# Mutating a nanobody against an AraC family regulator

The target is an AraC family transcriptional regulator from Pseudomonadota.

Target sequence: MNSPPRDGVLQVSPLLRELIAQLATLAPEGEETKRHALLRALFLEELSLQPQLALHLPWPMEARMADICRQLVITPADDRGIEIWADSLSISAKTFQRHFTQQTGITFGQWKQRLRLLSSIPLLLAGNSIIHAAFESGYESHSAYSVAFKKLFGVSPSRFTL

Starting nanobody, numbered sequentially along the chain: QVQLVESGGGSVQAGGSLRLSCAASGRTDSLKAMAWFRQAPGKERENVAVISLLLGFAYYAESVKGRFTISRDNAKNTVYLQMNSLKPEDTAVYYCAASDRSLRSIDDPSDYDYWGQGTQVTVSS

Computed backbone of the complex, before any changes:
């Protein structure tokens, strides 16, 4: 069961949430401190150990919709719309959206947006520029990415760059 | 820039198991995904499994789901394919592939920038 999201806050594991907050607060302006490097390494390790639990994305119960979500977590920049995915299940986009929302509590578009923003944090922590992280996450503009990122995480992406 | 070397192929009887390895070397810190593809004689190369190096999620082709497992060892820059309950239909050359871009399609070979030379897997009846 997924609780309604709070304004500007993504539902992630308590450890991952605290790591995001600490990394955003400790953004280096020069050489990375030892503490920041350890926090960054722990963040990446947590994602690799339990990615479905660490992200807390609500997951649809129907196997075929779950498979679509599994594919999308591999390809966050996939820009295919709900119409194409619904066609692959031989249902209308309206029916897809209704079932998806009933099972996850959010729209398919909201789900994809959350995934793209979450997937961008490892890119930022690895030293990619904000423009690069935005593009690799399926955004076409720096400003749209930064606004959405800040709305979801409460801080700008610049707090995560090395 | 990135070299991929597969190992672990061979011959096995139906119902048996094999474990393939793919060691990546060179500029591996930029890799976003690694995958296994396979090609049987006279057939097109097809995706078998993909692992996201960013988020750690795995995807499997329907034909291997429940039988094959992809995993990684970040310390060695190595990805594995554990193949259980092998069938003669699994006979193919298996290729490791990798991308330093975010994938737009799991199964399109053109999304993968780097390829190994392949390792033969043969499953006898």
């Amino acid at each position: 069961m997924n609780s309604p999201p709070r304004d500007g806050v993504l539902q992630v594991s308590p450890l991952l949430r605290e790591l995001i907050a600490q990394l955003a607060t400790l953004a280096p302006e020069g050489e990375e401190t030892k503490r920041h490097a350890l926090l960054r390494a722990l963040f990446l390790e947590e994602l690799s150990l339990q990615p479905q639990l660490a992200l807390h994305l609500p997951w649809p119960m129907e196997a075929r919709m779950a498979d679509i979500c599994r594919q999308l977590v591999i390809t966050p920049a996939d820009d295919r719309g709900i119409e194409i995915w619904a066609d692959s299940l031989s249902i209308s986009a309206k029916t897809f959206q209704r079932h998806f929302t009933q099972q996850t509590g959010i729209t398919f578009g909201q789900w994809k947006q959350r995934l793209r923003l979450l997937s961008s944090i490892p890119l930022l922590l690895a030293g990619n520029s904000i423009i690069h992280a935005a593009f690799e996450s399926g955004y076409e503009s720096h400003s749209a990415y930064s606004v959405a990122f800040k709305k979801l995480f409460g801080v700008s992406p610049s707090r995560f760059t090395l | 820039q990135v070299q991929l070397v597969e190992s672990g192929g061979g011959s096995v009887q139906a119902g048996g198991s094999l474990r393939l390895s793919c060691a990546a070397s060179g500029r591996t810190d930029s890799l976003k995904a690694m995958a296994w593809f396979r090609q049987a004689p006279g057939k097109e190369r097809e995706n078998v499994a993909v692992i996201s190096l960013l988020l750690g999620f795995a995807y499997y082709a329907e034909s291997v789901k429940g039988r094959f497992t992809i995993s990684r060892d970040n310390a060695k820059n190595t990805v594995y394919l554990q193949m259980n309950s092998l069938k003669p239909e699994d006979t193919a050359v298996y290729y490791c592939a990798a991308s330093d871009r975010s994938l737009r399609s799991i199964d399109d070979p053109s999304d993968y920038d780097y390829w190994g030379q392949g390792t033969q897997v043969t499953v006898s009846s």

All structures and binding outcomes here are computed predictions, not measurements.

1. How do V50L, F57L, L103M and S105Y together change predicted affinity? They probably lower it. Originally, binder V50 and F57 in CDR2 meet target I74, with F57 also covering P51, Q52, L55 and V73, while CDR3's L103 and S105 lie by target T75. The variant has no reliable pose, so no single mutation can be blamed.

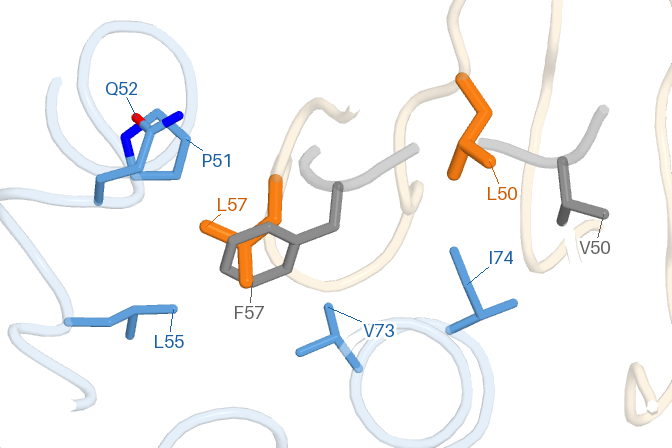
F57L and V50L near target V73 and I74, with old side chains gray, new ones orange and target residues blue. Here and below, any dashes link polar atoms that lie close in one sampled model; the text goes by what most predictions agree on, which may be fewer bonds.

2. What is the predicted binding outcome of D29F? It is about unchanged. Neither aspartate nor phenylalanine at this CDR1 position keeps steady contact with the target, and D29 stays.

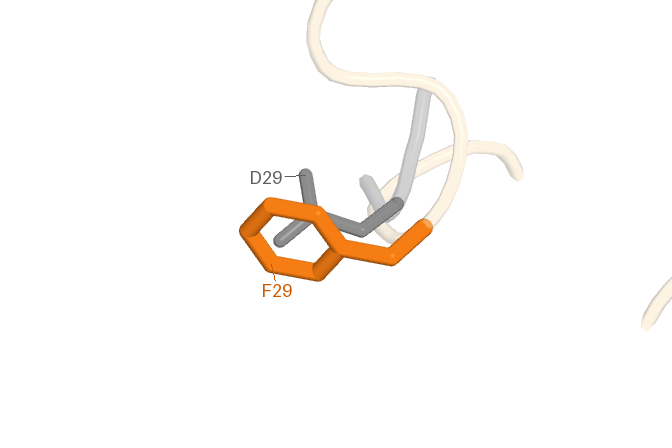
D29F, with no target residue close enough to draw.

3. Would you keep the L54F variant or drop it? Drop it; predicted binding suffers. This CDR2 residue leaves target L123 for L47 and P122, while binder K32 loses L123 and binder S102 stops nestling against target E136. The ring may cost more among its neighbors than it gains.

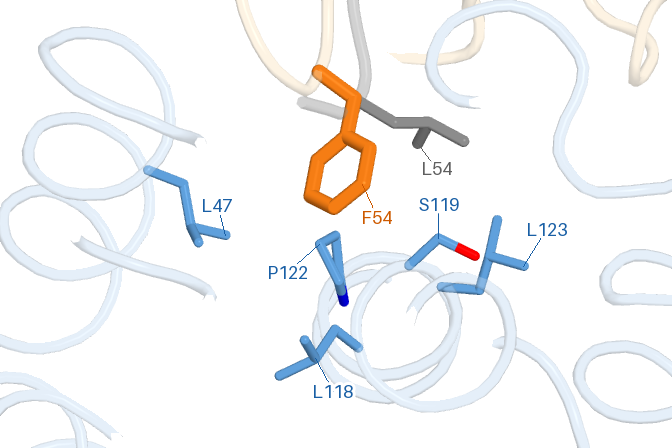
L54F near target L47, P122 and L123.

4. Is the variant with L54R, S99A, L103S and I106Y expected to bind more tightly than the best design so far? No, much less tightly. Binder L54, L103 and I106 had rested on target L123, T75 and the Q71/I74 pair, respectively; S99 had no steady partner. No dependable pose emerges, possibly because charged or polar groups replace greasy contacts.

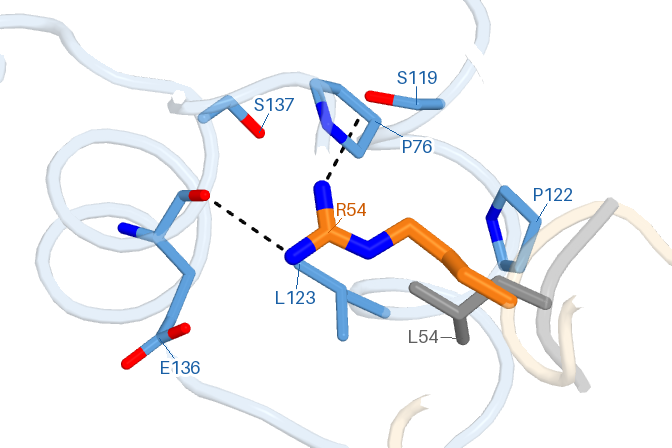
L54R near target P122, L123 and E136.

5. Do V50W, G56M, Y59N and R101K compromise predicted binding? Yes, severely. Binder V50 had touched target I74 and binder Y59 target Q71, while G56 and R101 only grazed target P51 and E136. Crowding by tryptophan or loss of the tyrosine ring could matter, but the variant's placement is too uncertain to tell.

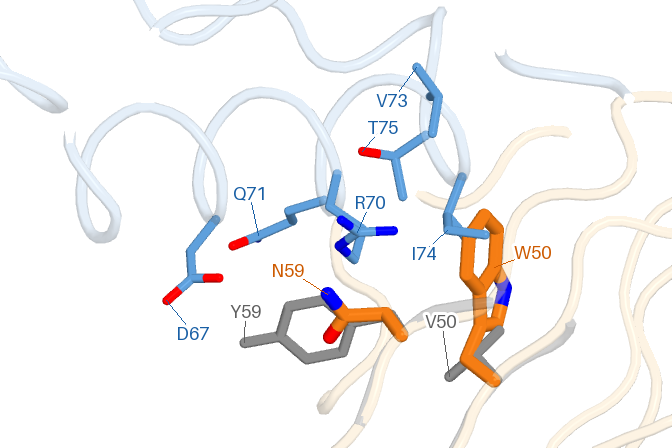
Y59N and V50W laid onto the earlier design's pose, near target Q71 and I74.

6. True or false: with L55K and L103K, the nanobody is predicted to bind less well than the best design so far. True, far less well. The binder's leucines had lain against target S119 and T75, and no credible pose remains. Lysine's charge is costly to bury, which may hurt at either site.

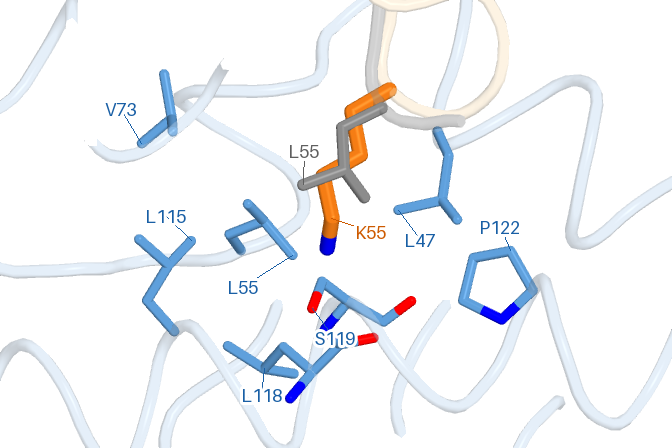
L55K laid onto the earlier design's pose, near target L115, L118 and S119.

7. What do F57I, S102I, S105D and I106R do to predicted affinity? They probably reduce it. The set removes binder F57's broad ring contact and S102's side-chain hydrogen bonding to target E136, and puts charges where the binder met target T75, Q71 and I74. Without a trustworthy pose, these effects cannot be separated.

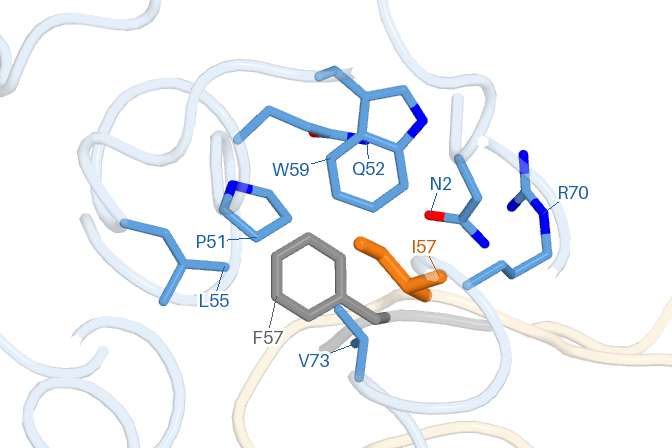
F57I near target P51, L55 and V73.

8. How would you characterise the binding outcome of S52N? Predicted binding improves. In CDR2, serine only brushes target I74, whereas asparagine sits against it and hydrogen-bonds to the backbone of target V73. The longer polar side chain apparently reaches a partner that serine cannot. Binder R104 also gains a salt bridge to target D79. S52N is carried forward.

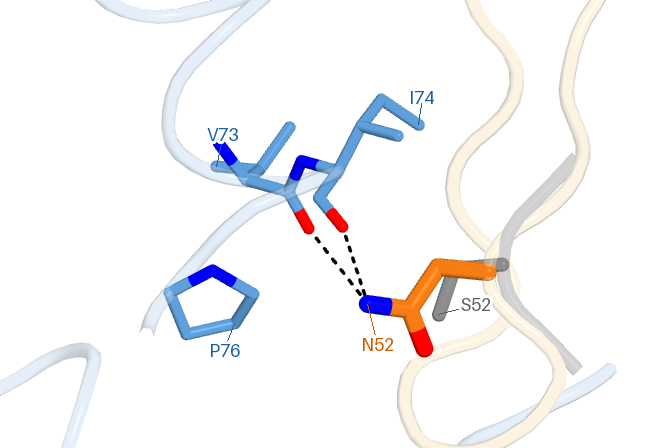
S52N near target V73, I74 and P76.

9. Should the variant with F57I and R101K be kept or dropped? Drop it; expected binding falls sharply. Binder F57 had spanned target P51, Q52, L55 and V73, while R101 hardly reached target E136. Losing the ring seems the likelier cause here, but neither mutation is tested alone and the pose is unresolved.

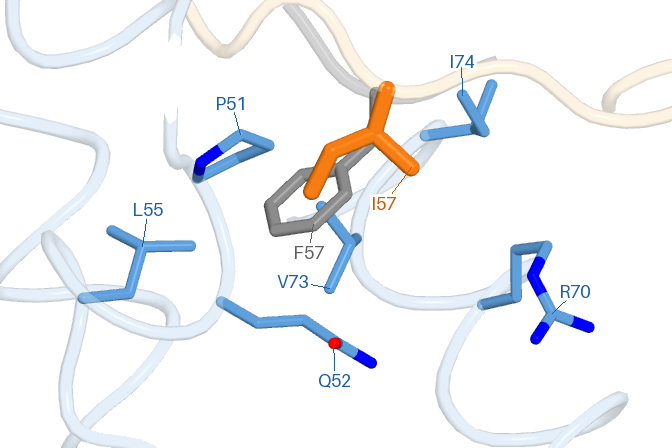
F57I near target P51, Q52, L55 and V73.

10. With D29F and S102I, is the nanobody modelled to bind more tightly than the best design so far? Yes, more tightly. In CDR3, I102 gives up serine's side-chain hydrogen bonding but keeps a backbone bond to target E136 and adds nonpolar contact with P76 and E136. Binder L103 lets go of target T75. Since binder F29 still has no steady partner and made little difference in round 2, S102I is the likelier contributor. Both are carried forward.

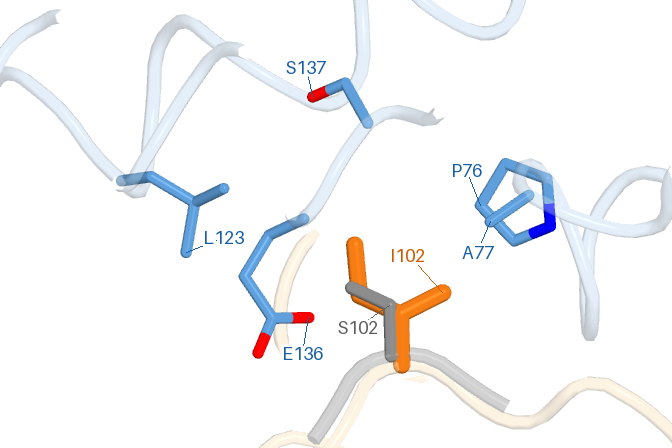
S102I near target P76, E136 and S137.

11. Is predicted binding compromised by F57I and Y59Q? Yes, badly. Of the target residues binder F57 covered (P51, L55 and V73), isoleucine holds only V73. Binder Q59 merely skims target R70, Q71 and I74, where tyrosine lay firmly. Binder L54 and L55 also lose target L123 and S119. Removing both rings plausibly leaves CDR2 too little support, despite new contacts elsewhere.

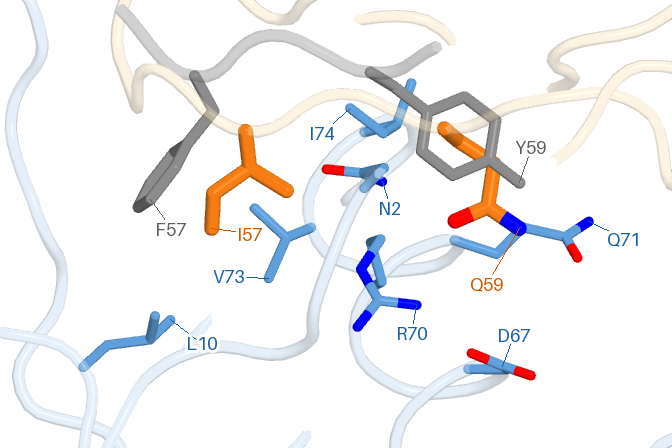
F57I and Y59Q near target R70, Q71, V73 and I74.

12. True or false: V50I, N52I, L55F and I106Y leave expected binding below that of the best design so far. True, far below. Isoleucine cannot make binder N52's side-chain hydrogen bond to target V73. Larger groups also replace binder V50 and I106, both on target I74, and binder L55, on target L55 and S119. Crowding is possible, but there is no convincing pose to check.

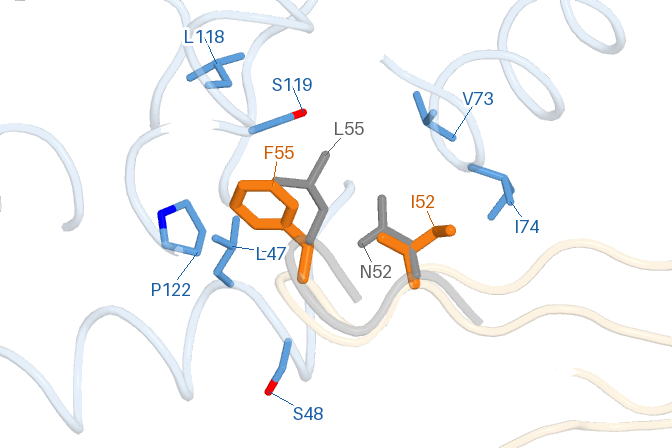
L55F and N52I laid onto the earlier design's pose, near target V73, I74 and S119.

13. How does predicted affinity respond to N52T and L55F? It probably drops a long way. Binder T52 still touches target I74 but loses the hydrogen bond to V73. Binder F55 moves from target L55 and S119 to L47 and L118. The pose shifts, and binder Y59 loses target R70 and Q71, which new CDR1 contacts apparently cannot offset.

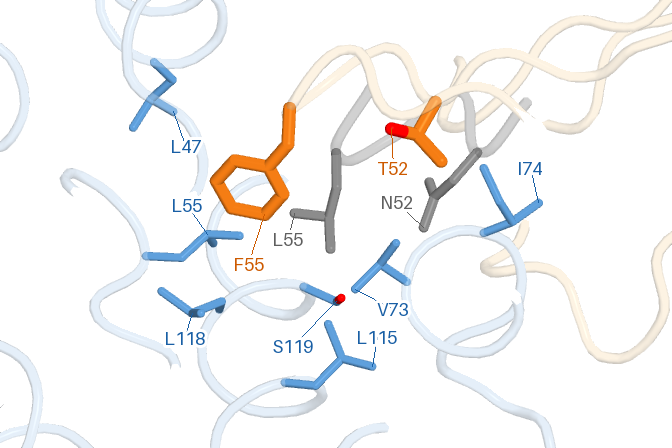
L55F and N52T near target L47, V73 and L118.

14. What binding outcome is predicted for L55W and Y59L? Binding is expected to be greatly impaired. Binder L55 had fitted against target L55 and S119, and binder Y59 along target R70, Q71 and I74. The variant finds no reliable pose; tryptophan may be too bulky, leucine too short, or both.

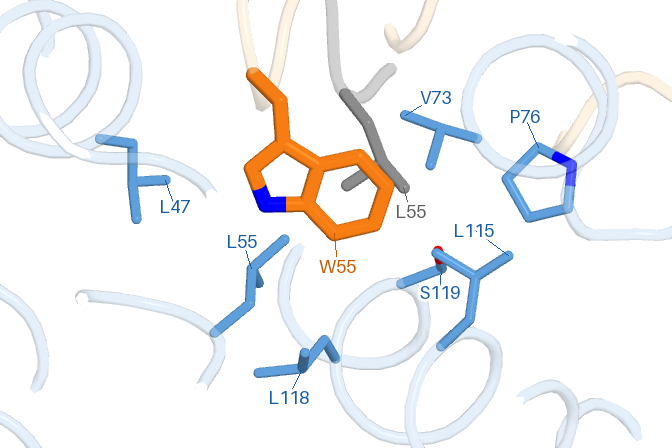
L55W near target L115, L118 and S119.

15. Would you keep or drop L54F on the best design so far? Drop it; modelled binding weakens. The ring keeps target P122 and trades L123 for L47 and I121. The pose shifts, separating binder N52 from target I74, binder L55 from target S119 and binder F57 from target L55. The surrounding residues seem poorly matched to the new position.

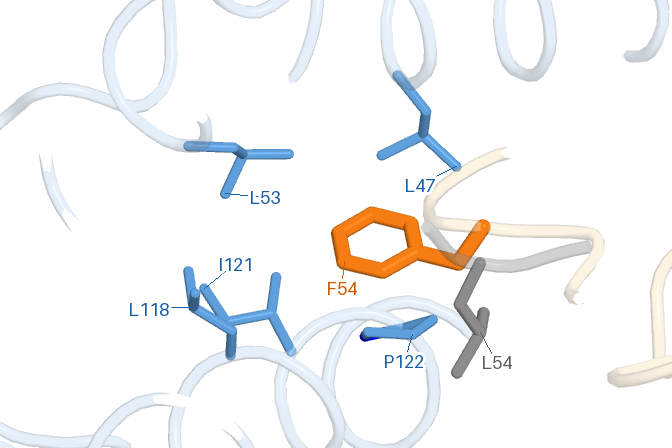
L54F near target L47, I121 and P122, with the old binder laid onto the new pose.

16. Is the variant with K32L, L54F, F57I and D107N predicted to bind more tightly than the best design so far? Yes, more tightly. In a shifted pose, CDR1's L32 adds target P122 to lysine's contact with L123. Binder F54 leaves L123 to settle among hydrophobic target F43, L47, I121 and P122, and binder I57 keeps target V73 while exchanging P51 and L55 for W59. Binder R27 and F29 reach target A126; position 107 has no steady partner before or after. L54F and F57I previously appeared only in losing variants, so these mutations may depend on one another. All four are carried forward.

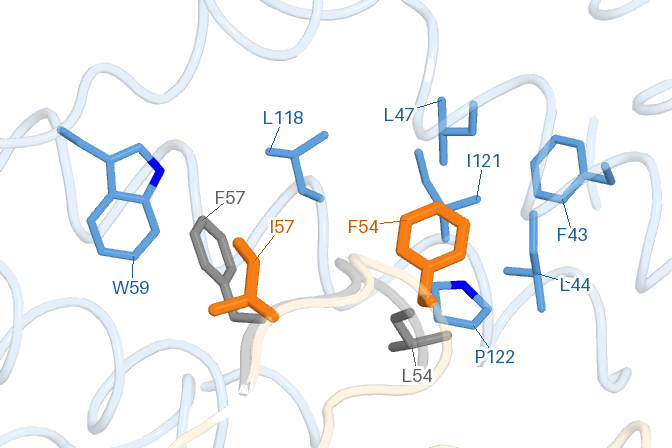
L54F and F57I near target F43, L47 and W59, with the old binder laid onto the new pose.

17. Does R104K compromise expected binding? No, predicted binding is about intact. CDR3's R104 makes a salt bridge to target E136 and a hydrogen bond to its backbone, whereas lysine only grazes target T75. These bonds may add little once the cost of shedding water is paid. R104 stays.

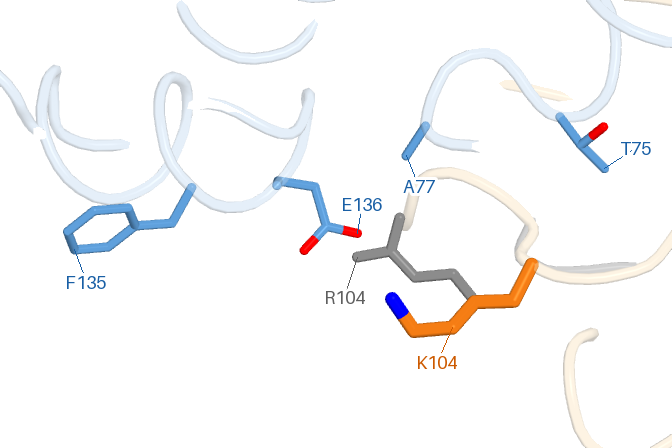
R104K near target T75 and E136.

18. True or false: with T28H and F29E, the nanobody is predicted to bind less well than the best design so far. False; it is predicted to bind about as well. Binder T28 had brushed target E32 and R40, and binder F29 had covered target L23, H36, R40 and A126. Neither replacement holds a steady contact, and the contacts do not explain why this costs so little. Neither mutation is kept.

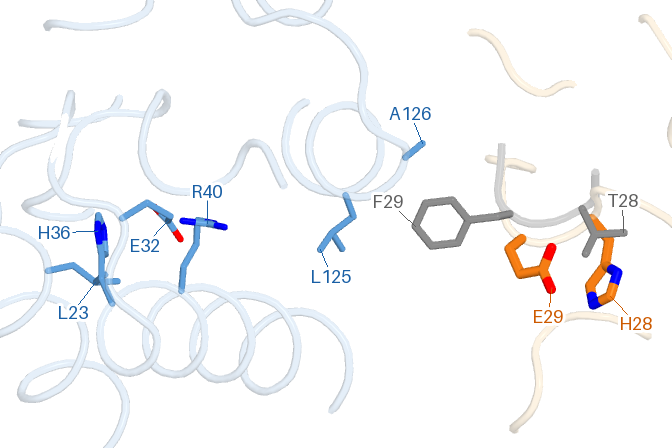
F29E and T28H near target L23, H36, R40 and A126.

The best design overall comes from round 16. It carries D29F, K32L, S52N, L54F, F57I, S102I and D107N, has a confidently modelled interface, and is predicted to bind far better than the start.

Final sequence: QVQLVESGGGSVQAGGSLRLSCAASGRTFSLLAMAWFRQAPGKERENVAVINLFLGIAYYAESVKGRFTISRDNAKNTVYLQMNSLKPEDTAVYYCAASDRILRSINDPSDYDYWGQGTQVTVSS

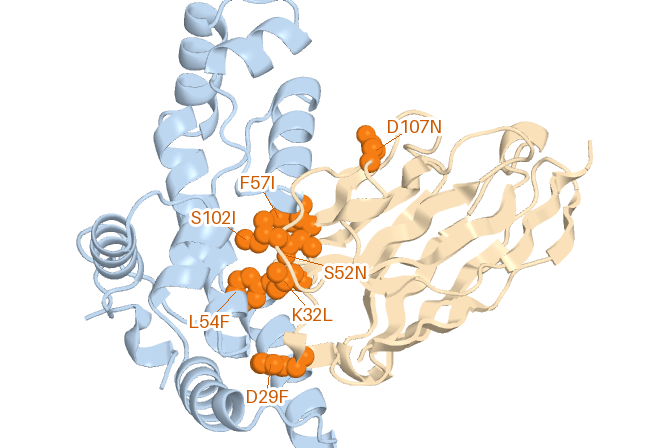
The final complex, with the target pale blue, the binder pale orange and side chains that differ from the start as orange spheres.

What does this target want from a binder? The predictions favor nonpolar coverage of two helical patches, supported by hydrogen bonds to the target's backbone. Around target R70 to I74, they favor compact hydrophobic residues at binder 50 and 106, tyrosine at 59, and asparagine at 52 to reach the V73 backbone. Around target F43, L47 and I121 to L123, they favor phenylalanine at binder 54, but only in the combination that includes L32 and I57. Isoleucine at binder 102 appears to suit target P76 and E136, while binder 28, 29 and 104 tolerate the substitutions tried.

The predictions argue against charged replacements at binder 54, 55, 103 or 106, larger side chains at 50 or 55, and giving up N52 or Y59. Those warnings all come from combined mutations, so each is an inference about the individual position.